Designing a minibinder against FlgN

A glutamate sets its negative charge among alanines, a glycine and leucines on one helix of FlgN, a flagellar biosynthesis protein from Betaproteobacteria. It belongs to the long, mostly helical site covered by our 67-residue binder. Every structure and binding effect described here comes from a model, and none is an experimental finding.

The target sequence is: MILSAPLDDLLHQAISSMQTLLGLLKEEQSYLISNQLDSLLVLTIDKQTAAFEAEQAGLALSQFFAEQGINPQSDIDAWFTEQQPKALVQWHLLLEHTRQAAAFNTSNGKLIETRQQLINTFMQQVLDASQNSPLYAPDGKLTSLPQGQRRDLA

The starting binder is: EESLMEKLEKELEELMKSNNGYSFIGYVKLMALMFYPRKKMLKELAKEEEEIEELEEEEEEEEEEEE

Modelled complex:
């Protein structure tokens, strides 16, 4: 008889894989805040591996649910409450880790966008200074442009 | 005409409002789709920060020469 692994094993694997992914996302946030970009680039491989393992755990759990007659329209909380109450705590822990991982993932994306905007703003200021008039001297005169020729602008 | 990343972030946010067990797989898939584009963004940021350091060094050298 070929059956899905026991529910406890499936939940343990899903929780463990999500704990790993969540930990990596927390590490990513720490590196973003401390501007450790080389460490961030290394993390991408680990995150992809953890996401693959979490996806595999999710597929196995989804297969178990399908064997129980549970589909995407079902109330899975009610099913655990009625049919597997001892595993309800594990189910909620998995959901909590998943929500936290999604929240960290979103926050990390915003941190990257914010840094990109700061760099773009700085680069625009540098380009403006180099393409337009240089900063005026303290007495308010233009230090590097011919003054008389500016008066002839068409 | 906002990007694939913005669309993925909106899809993830909508999925987070769901209290459905099948959303677990959806969360993981949406997050994983964001990882590689973010690596590319981080590589570009690293290059831009190096460029900024070079520009700041050039400005310091120009100030010293003008004095």
């Amino acid at each position: 008889m070929i059956l899905s692994a026991p529910l406890d094993d499936l939940l343990h694997q899903a929780i463990s894989s999500m704990q790993t992914l969540l930990g990596l996302l927390k590490e990513e946030q720490s590196y973003l805040i401390s501007n450790q970009l080389d460490s961030l680039l290394v993390l991408t491989i680990d995150k992809q591996t953890a996401a693959f393992e979490a996806e595999q755990a999710g597929l196995a759990l989804s297969q178990f649910f399908a064997e129980q007659g549970i589909n995407p329209q079902s109330d899975i909380d009610a099913w655990f409450t009625e049919q597997q109450p001892k595993a309800l705590v594990q189910w909620h822990l998995l959901l909590e880790h998943t929500r936290q991982a999604a929240a960290f993932n979103t926050s990390n994306g915003k941190l990257i966008e914010t840094r990109q905007q700061l760099i773009n703003t700085f680069m625009q200021q540098v380009l403006d200074a180099s393409q337009n008039s240089p900063l005026y001297a303290p007495d308010g005169k233009l230090t590097s442009l011919p003054q008389g020729q500016r008066r002839d602008l068409a | 005409e906002e990007s694939l990343m913005e669309k993925l972030e909106k899809e993830l946010e909508e999925l987070m409002k769901s209290n459905n067990g099948y959303s677990f797989i959806g969360y993981v898939k949406l997050m994983a789709l964001m990882f590689y584009p973010r690596k590319k963004m981080l590589k570009e940021l690293a290059k831009e920060e190096e460029e900024i350091e070079e520009l700041e060094e050039e400005e310091e050298e120009e100030e010293e020469e003008e004095e």

The binder has a short first helix, a loop and a long second helix. Each variant makes its replacements in the running best, initially this starting binder, and is compared with it.

Given Leu45Arg, the binder is predicted to bind far less readily. The leucine, on the second helix, lies against the target's Arg115, Gln116 and Ile119; with arginine, the model finds no reliable placement for the binder. Probably a positive charge is unwelcome beside the target's own arginine.

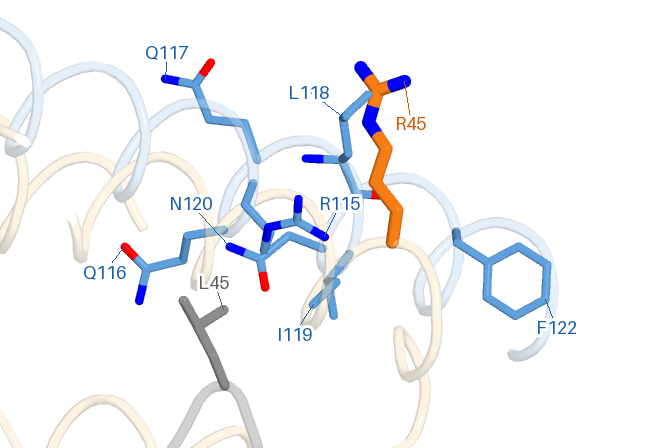
Leu45Arg, laid onto the earlier design's pose near target Arg115, Gln116 and Ile119, with the old side chain gray, the new one orange and target residues blue. These views use one predicted model apiece and draw its polar contacts as dashes; the text goes by what most predictions agree on, which may be fewer bonds.

If Lys29Arg is introduced, the target is expected to find the binder a tighter partner. The lysine only rests against target Glu55, whereas arginine also forms a salt bridge with it, plausibly helped by its longer reach and broad charged tip. This becomes the running best.

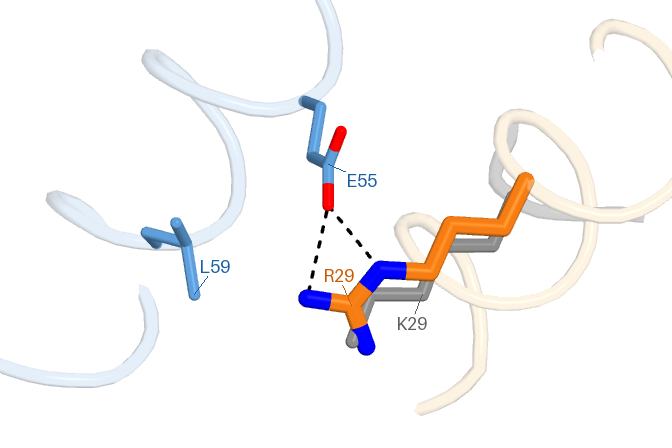
Lys29Arg beside target Glu55 and Leu59.

As a result of Arg38Met and Glu58Gly, predicted affinity rises. Methionine gives up the arginine's hydrogen bonds to target Asn105, keeps the contact with Ile112, and adds Asn108 and Gly109. A flexible, uncharged chain may suit the surface a glycine leaves open. Binder position 58 has no stable contact either way, but we cannot divide the credit. Both replacements are carried forward.

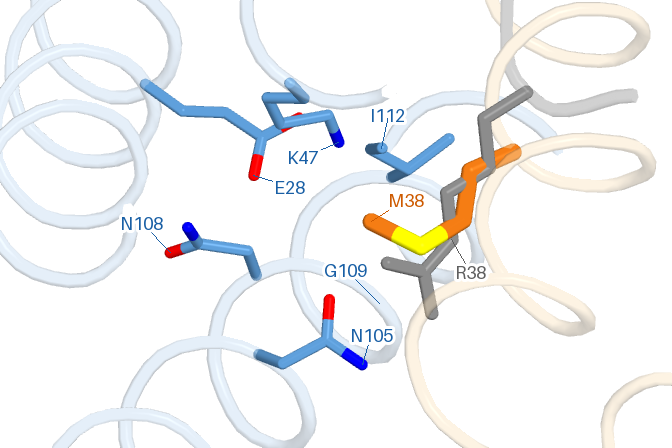
Arg38Met among target Asn105, Asn108, Gly109 and Ile112.

With Met16Tyr and Arg29His, the modelled hold on the target is much weaker. On the first helix, tyrosine trades the methionine's contacts with target Ala102 and Ala103 for a hydrogen bond and packing with Arg99. Histidine, short and mostly neutral, hardly reaches target Glu55. The lost salt bridge is a likely cost, though either replacement could contribute.

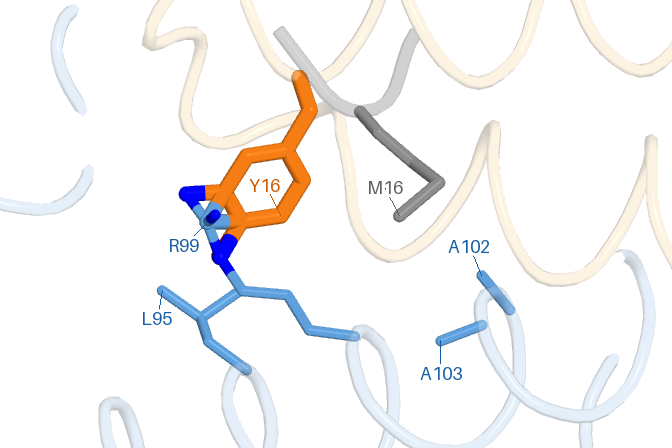
Met16Tyr near target Arg99, Ala102 and Ala103.

Carrying Glu9Asp, Glu49Gln and Ile52Gln, the binder is predicted to bind much less readily, and its position becomes uncertain. Previously, binder Glu9 sat near the like charge of target Glu113, Glu49 met target Asn35 and Leu37, and Ile52 lay against target Phe122 and Met123. Putting a polar amide on that last, greasy patch is one plausible cause.

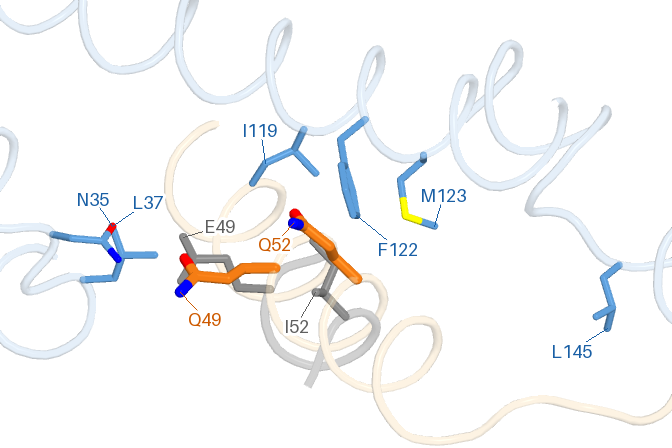
Glu49Gln and Ile52Gln with target Asn35, Leu37, Phe122 and Met123.

If Ala32Arg and Glu48Gly are built in, the target should, by prediction, find an essentially unchanged partner. Where alanine grazed target Ala51, arginine covers Ala51 and Phe52 and forms a salt bridge with Glu55. Glycine, meanwhile, nearly loses the contact with target Ile119 and may loosen the helix. Gain and loss may cancel, and neither replacement is kept.

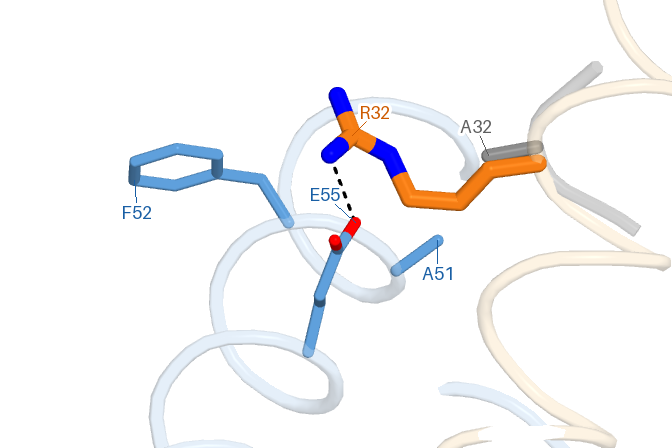
Ala32Arg beside target Ala51, Phe52 and Glu55.

Glu13Ile brings a loss of computed affinity. The glutamate, on the first helix, only brushes target Thr106 and Lys110, and isoleucine makes no lasting contact. These slim contacts explain little, although a weak attraction to the lysine may be lost.

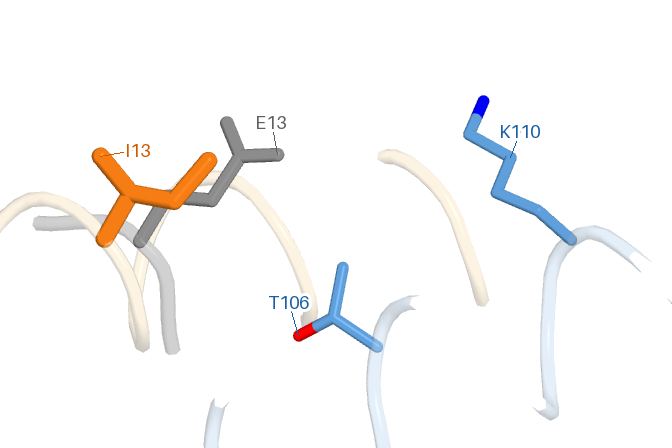
Glu13Ile near target Thr106 and Lys110.

With Glu9Pro, Leu45Val and Leu55Met, the binder is expected to hold far less firmly, and no dependable complex emerges. Proline can disrupt the first helix, and valine shortens the side chain facing target Arg115, Gln116 and Ile119. Binder Leu55 had only skimmed target Val126. The first two replacements are the likelier suspects, but neither is isolated.

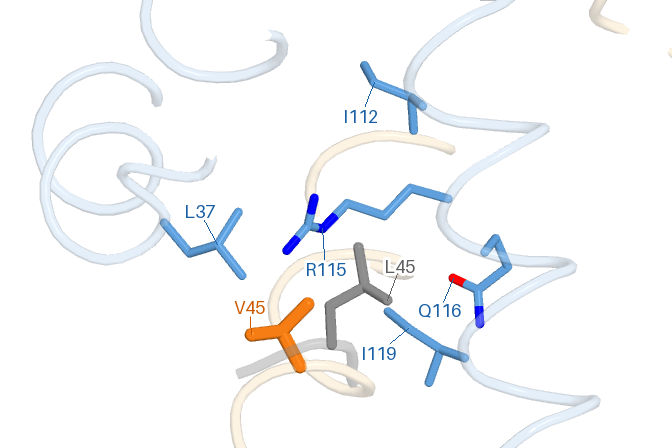
Leu45Val facing target Arg115, Gln116 and Ile119.

Given Met38Ala, Leu55Tyr and Glu59Asp, the binder is predicted to bind far less readily, again without a trustworthy placement. Alanine is probably too short to cover target Asn108, Gly109 and Ile112 as methionine did. Binder positions 55 and 59 had little or no contact, though their replacements may share the blame.

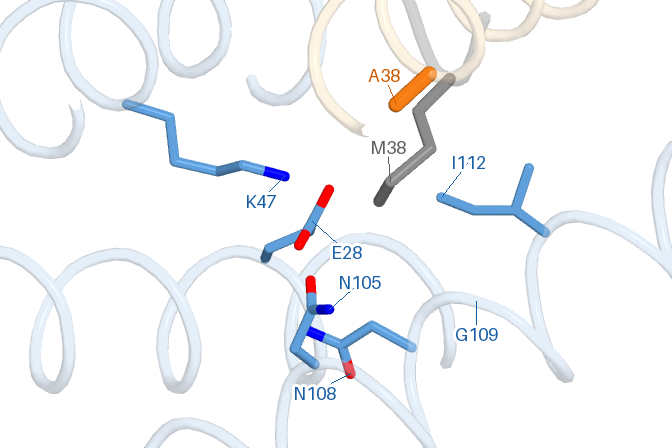
Met38Ala near target Asn108, Gly109 and Ile112.

If Leu12Phe and Leu45Ile are introduced, the target is expected to find a looser partner. Phenylalanine still meets target Ala102, and isoleucine keeps the leucine's neighbours while adding target Leu37. These contacts do not explain the loss. Branching close to the backbone may make isoleucine a poorer helix residue, or the new ring may fit badly.

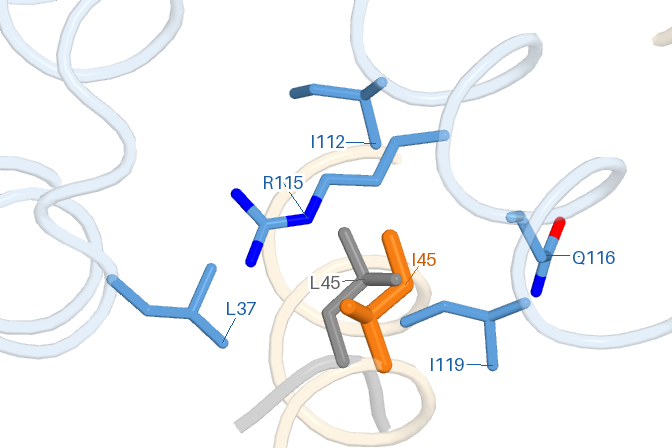
Leu45Ile among target Leu37, Arg115, Gln116 and Ile119.

As a result of Arg29Trp and Lys39Arg, much predicted affinity is lost. Tryptophan touches target Glu55 but cannot form the salt bridge. Arginine at binder position 39 keeps the lysine's contact with target Thr44 and adds a hydrogen bond. As with histidine, the result suggests that position 29 needs its charge, although both variants carry a second replacement.

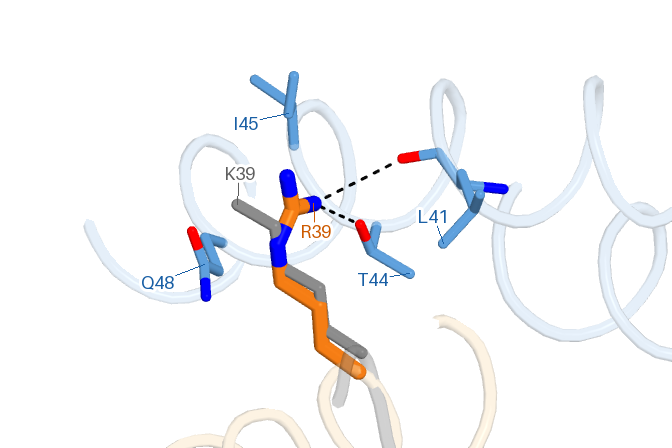
Lys39Arg beside target Thr44.

With Glu9Arg, Tyr27Leu and Tyr36Val, the modelled hold is firmer. Arginine turns a likely repulsion from target Glu113 into a salt bridge and lies along Thr106 and Lys110. Leucine keeps the tyrosine's contact with target Thr98 but loses Ala102, and valine just reaches target Gln48. The charge reversal is the most natural explanation, though it is not tested alone. All three join the running best.

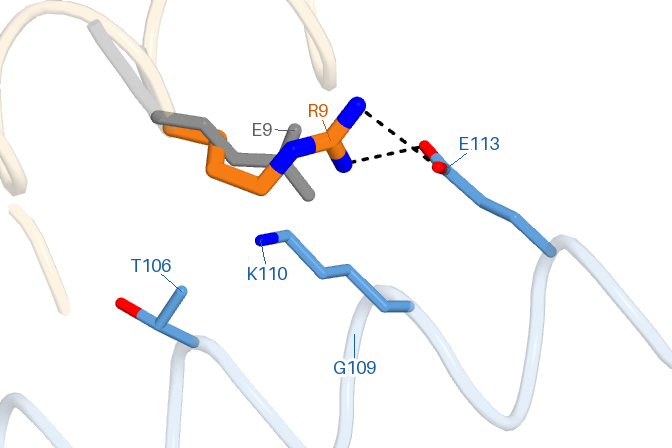
Glu9Arg with target Thr106, Lys110 and Glu113.

Carrying Phe24Trp and Glu48Asp, the binder is predicted to bind about as before. The phenylalanine meets target Gly58, Leu61, Leu94 and Thr98, and tryptophan extends to Ala14, Met18, Trp91 and Leu95. Aspartate keeps target Ile119 and adds Met123. More contact need not mean better binding, and the running best stands.

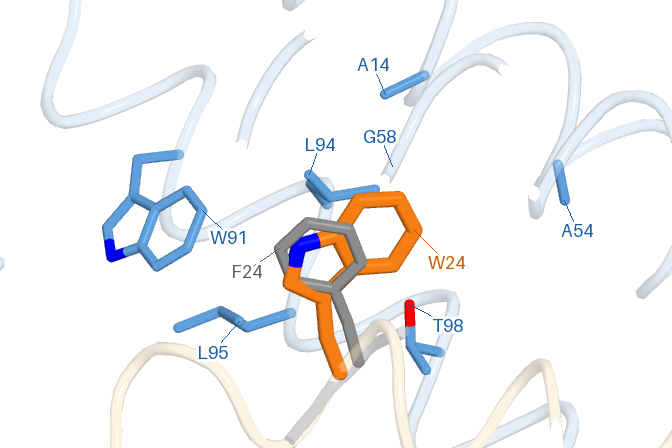
Phe24Trp among target Ala14, Gly58, Trp91, Leu94, Leu95 and Thr98.

If Leu12Gln and Met41Leu are built in, the target is expected to find a much looser partner. Glutamine stays against target Ala102 and adds hydrogen bonds to its backbone and to Thr106. Leucine keeps the methionine's contact with target Ile112 but exchanges Glu113 for Gln116. The contacts do not account for so large a drop; perhaps the new hydrogen bonds fail to repay the cost of burying an amide.

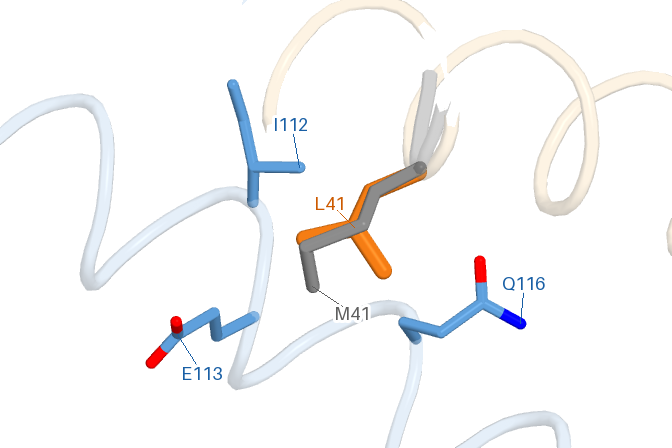
Met41Leu near target Ile112, Glu113 and Gln116.

Gly21Pro and Ala32Arg together bring a gain in computed affinity. The glycine, in the binder's loop, hardly met the target, whereas proline nestles against target Phe65, Ile70, Pro72 and Ile76 and may stiffen the loop. Arginine again covers target Ala51 and Phe52 and pairs with Glu55. It brought no net gain earlier, but that was alongside Glu48Gly, so the credit remains open. Both are carried forward.

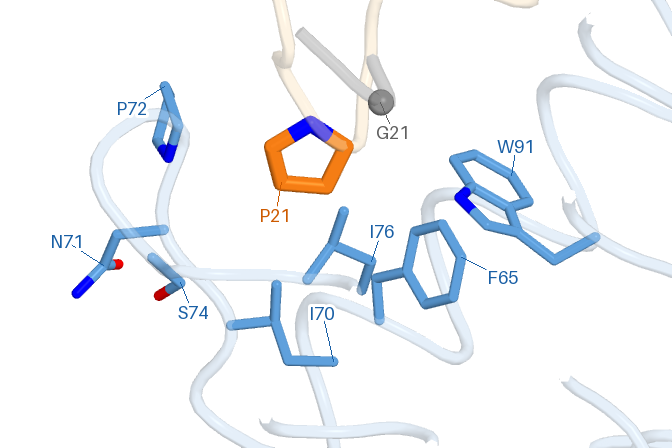
Gly21Pro beside target Phe65, Ile70, Pro72 and Ile76.

With Met5Leu, Met31Phe and Met38Lys, the binder is predicted to hold much less firmly. Leucine makes fuller contact with target Glu113, and phenylalanine adds target Leu21 to Ala101, Ala102 and Asn105. Lysine hydrogen-bonds to target Asn105, as the original arginine did, but loses Asn108. A charge may suit position 38 poorly, or the ring at 31 may crowd the interface.

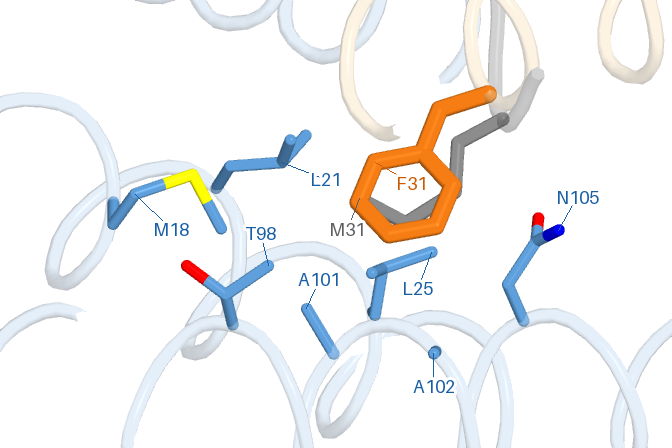
Met31Phe among target Leu21, Ala101, Ala102 and Asn105.

The best design overall carries Glu9Arg, Gly21Pro, Tyr27Leu, Lys29Arg, Ala32Arg, Tyr36Val, Arg38Met and Glu58Gly, and is predicted to bind far better than the starting binder.

Its sequence is: EESLMEKLRKELEELMKSNNPYSFIGLVRLMRLMFVPMKKMLKELAKEEEEIEELEEGEEEEEEEEE

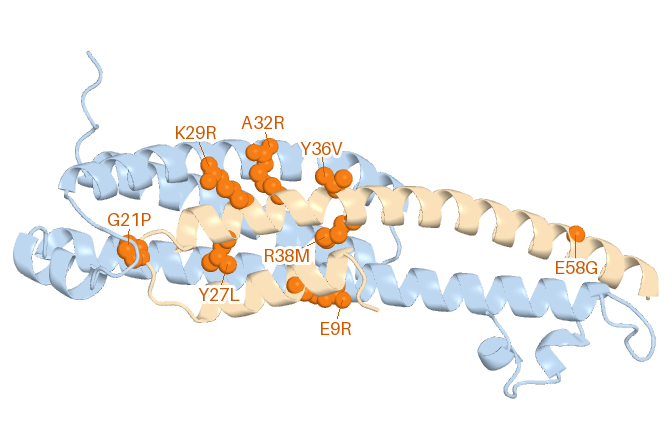
The final complex, with the target pale blue, the binder pale orange and side chains that differ from the start as orange spheres.

For this target, the predictions favor a largely nonpolar face with well-placed positive charges. In the binder, they favor arginine at 29, and probably 32, facing target Glu55, and at 9 facing target Glu113. They favor methionine at 38 over target Gly109 and Ile112, leucine at 45 beside target Arg115 and Gln116, and proline at 21 against target Phe65 and Pro72. Binder Tyr22, Phe24 and Phe35 supply broad aromatic contact, while Leu12, Met16, Met31, Met41 and Ile52 extend the nonpolar face.

The clearest things to avoid are arginine at binder position 45 and isoleucine at 13, each unfavorable alone. Combined replacements argue more tentatively against branched substitutes at 45, uncharged rings at 29, alanine or lysine at 38, and glutamine at 12 or 52. Extra bulk or an extra hydrogen bond is no guarantee of a predicted gain.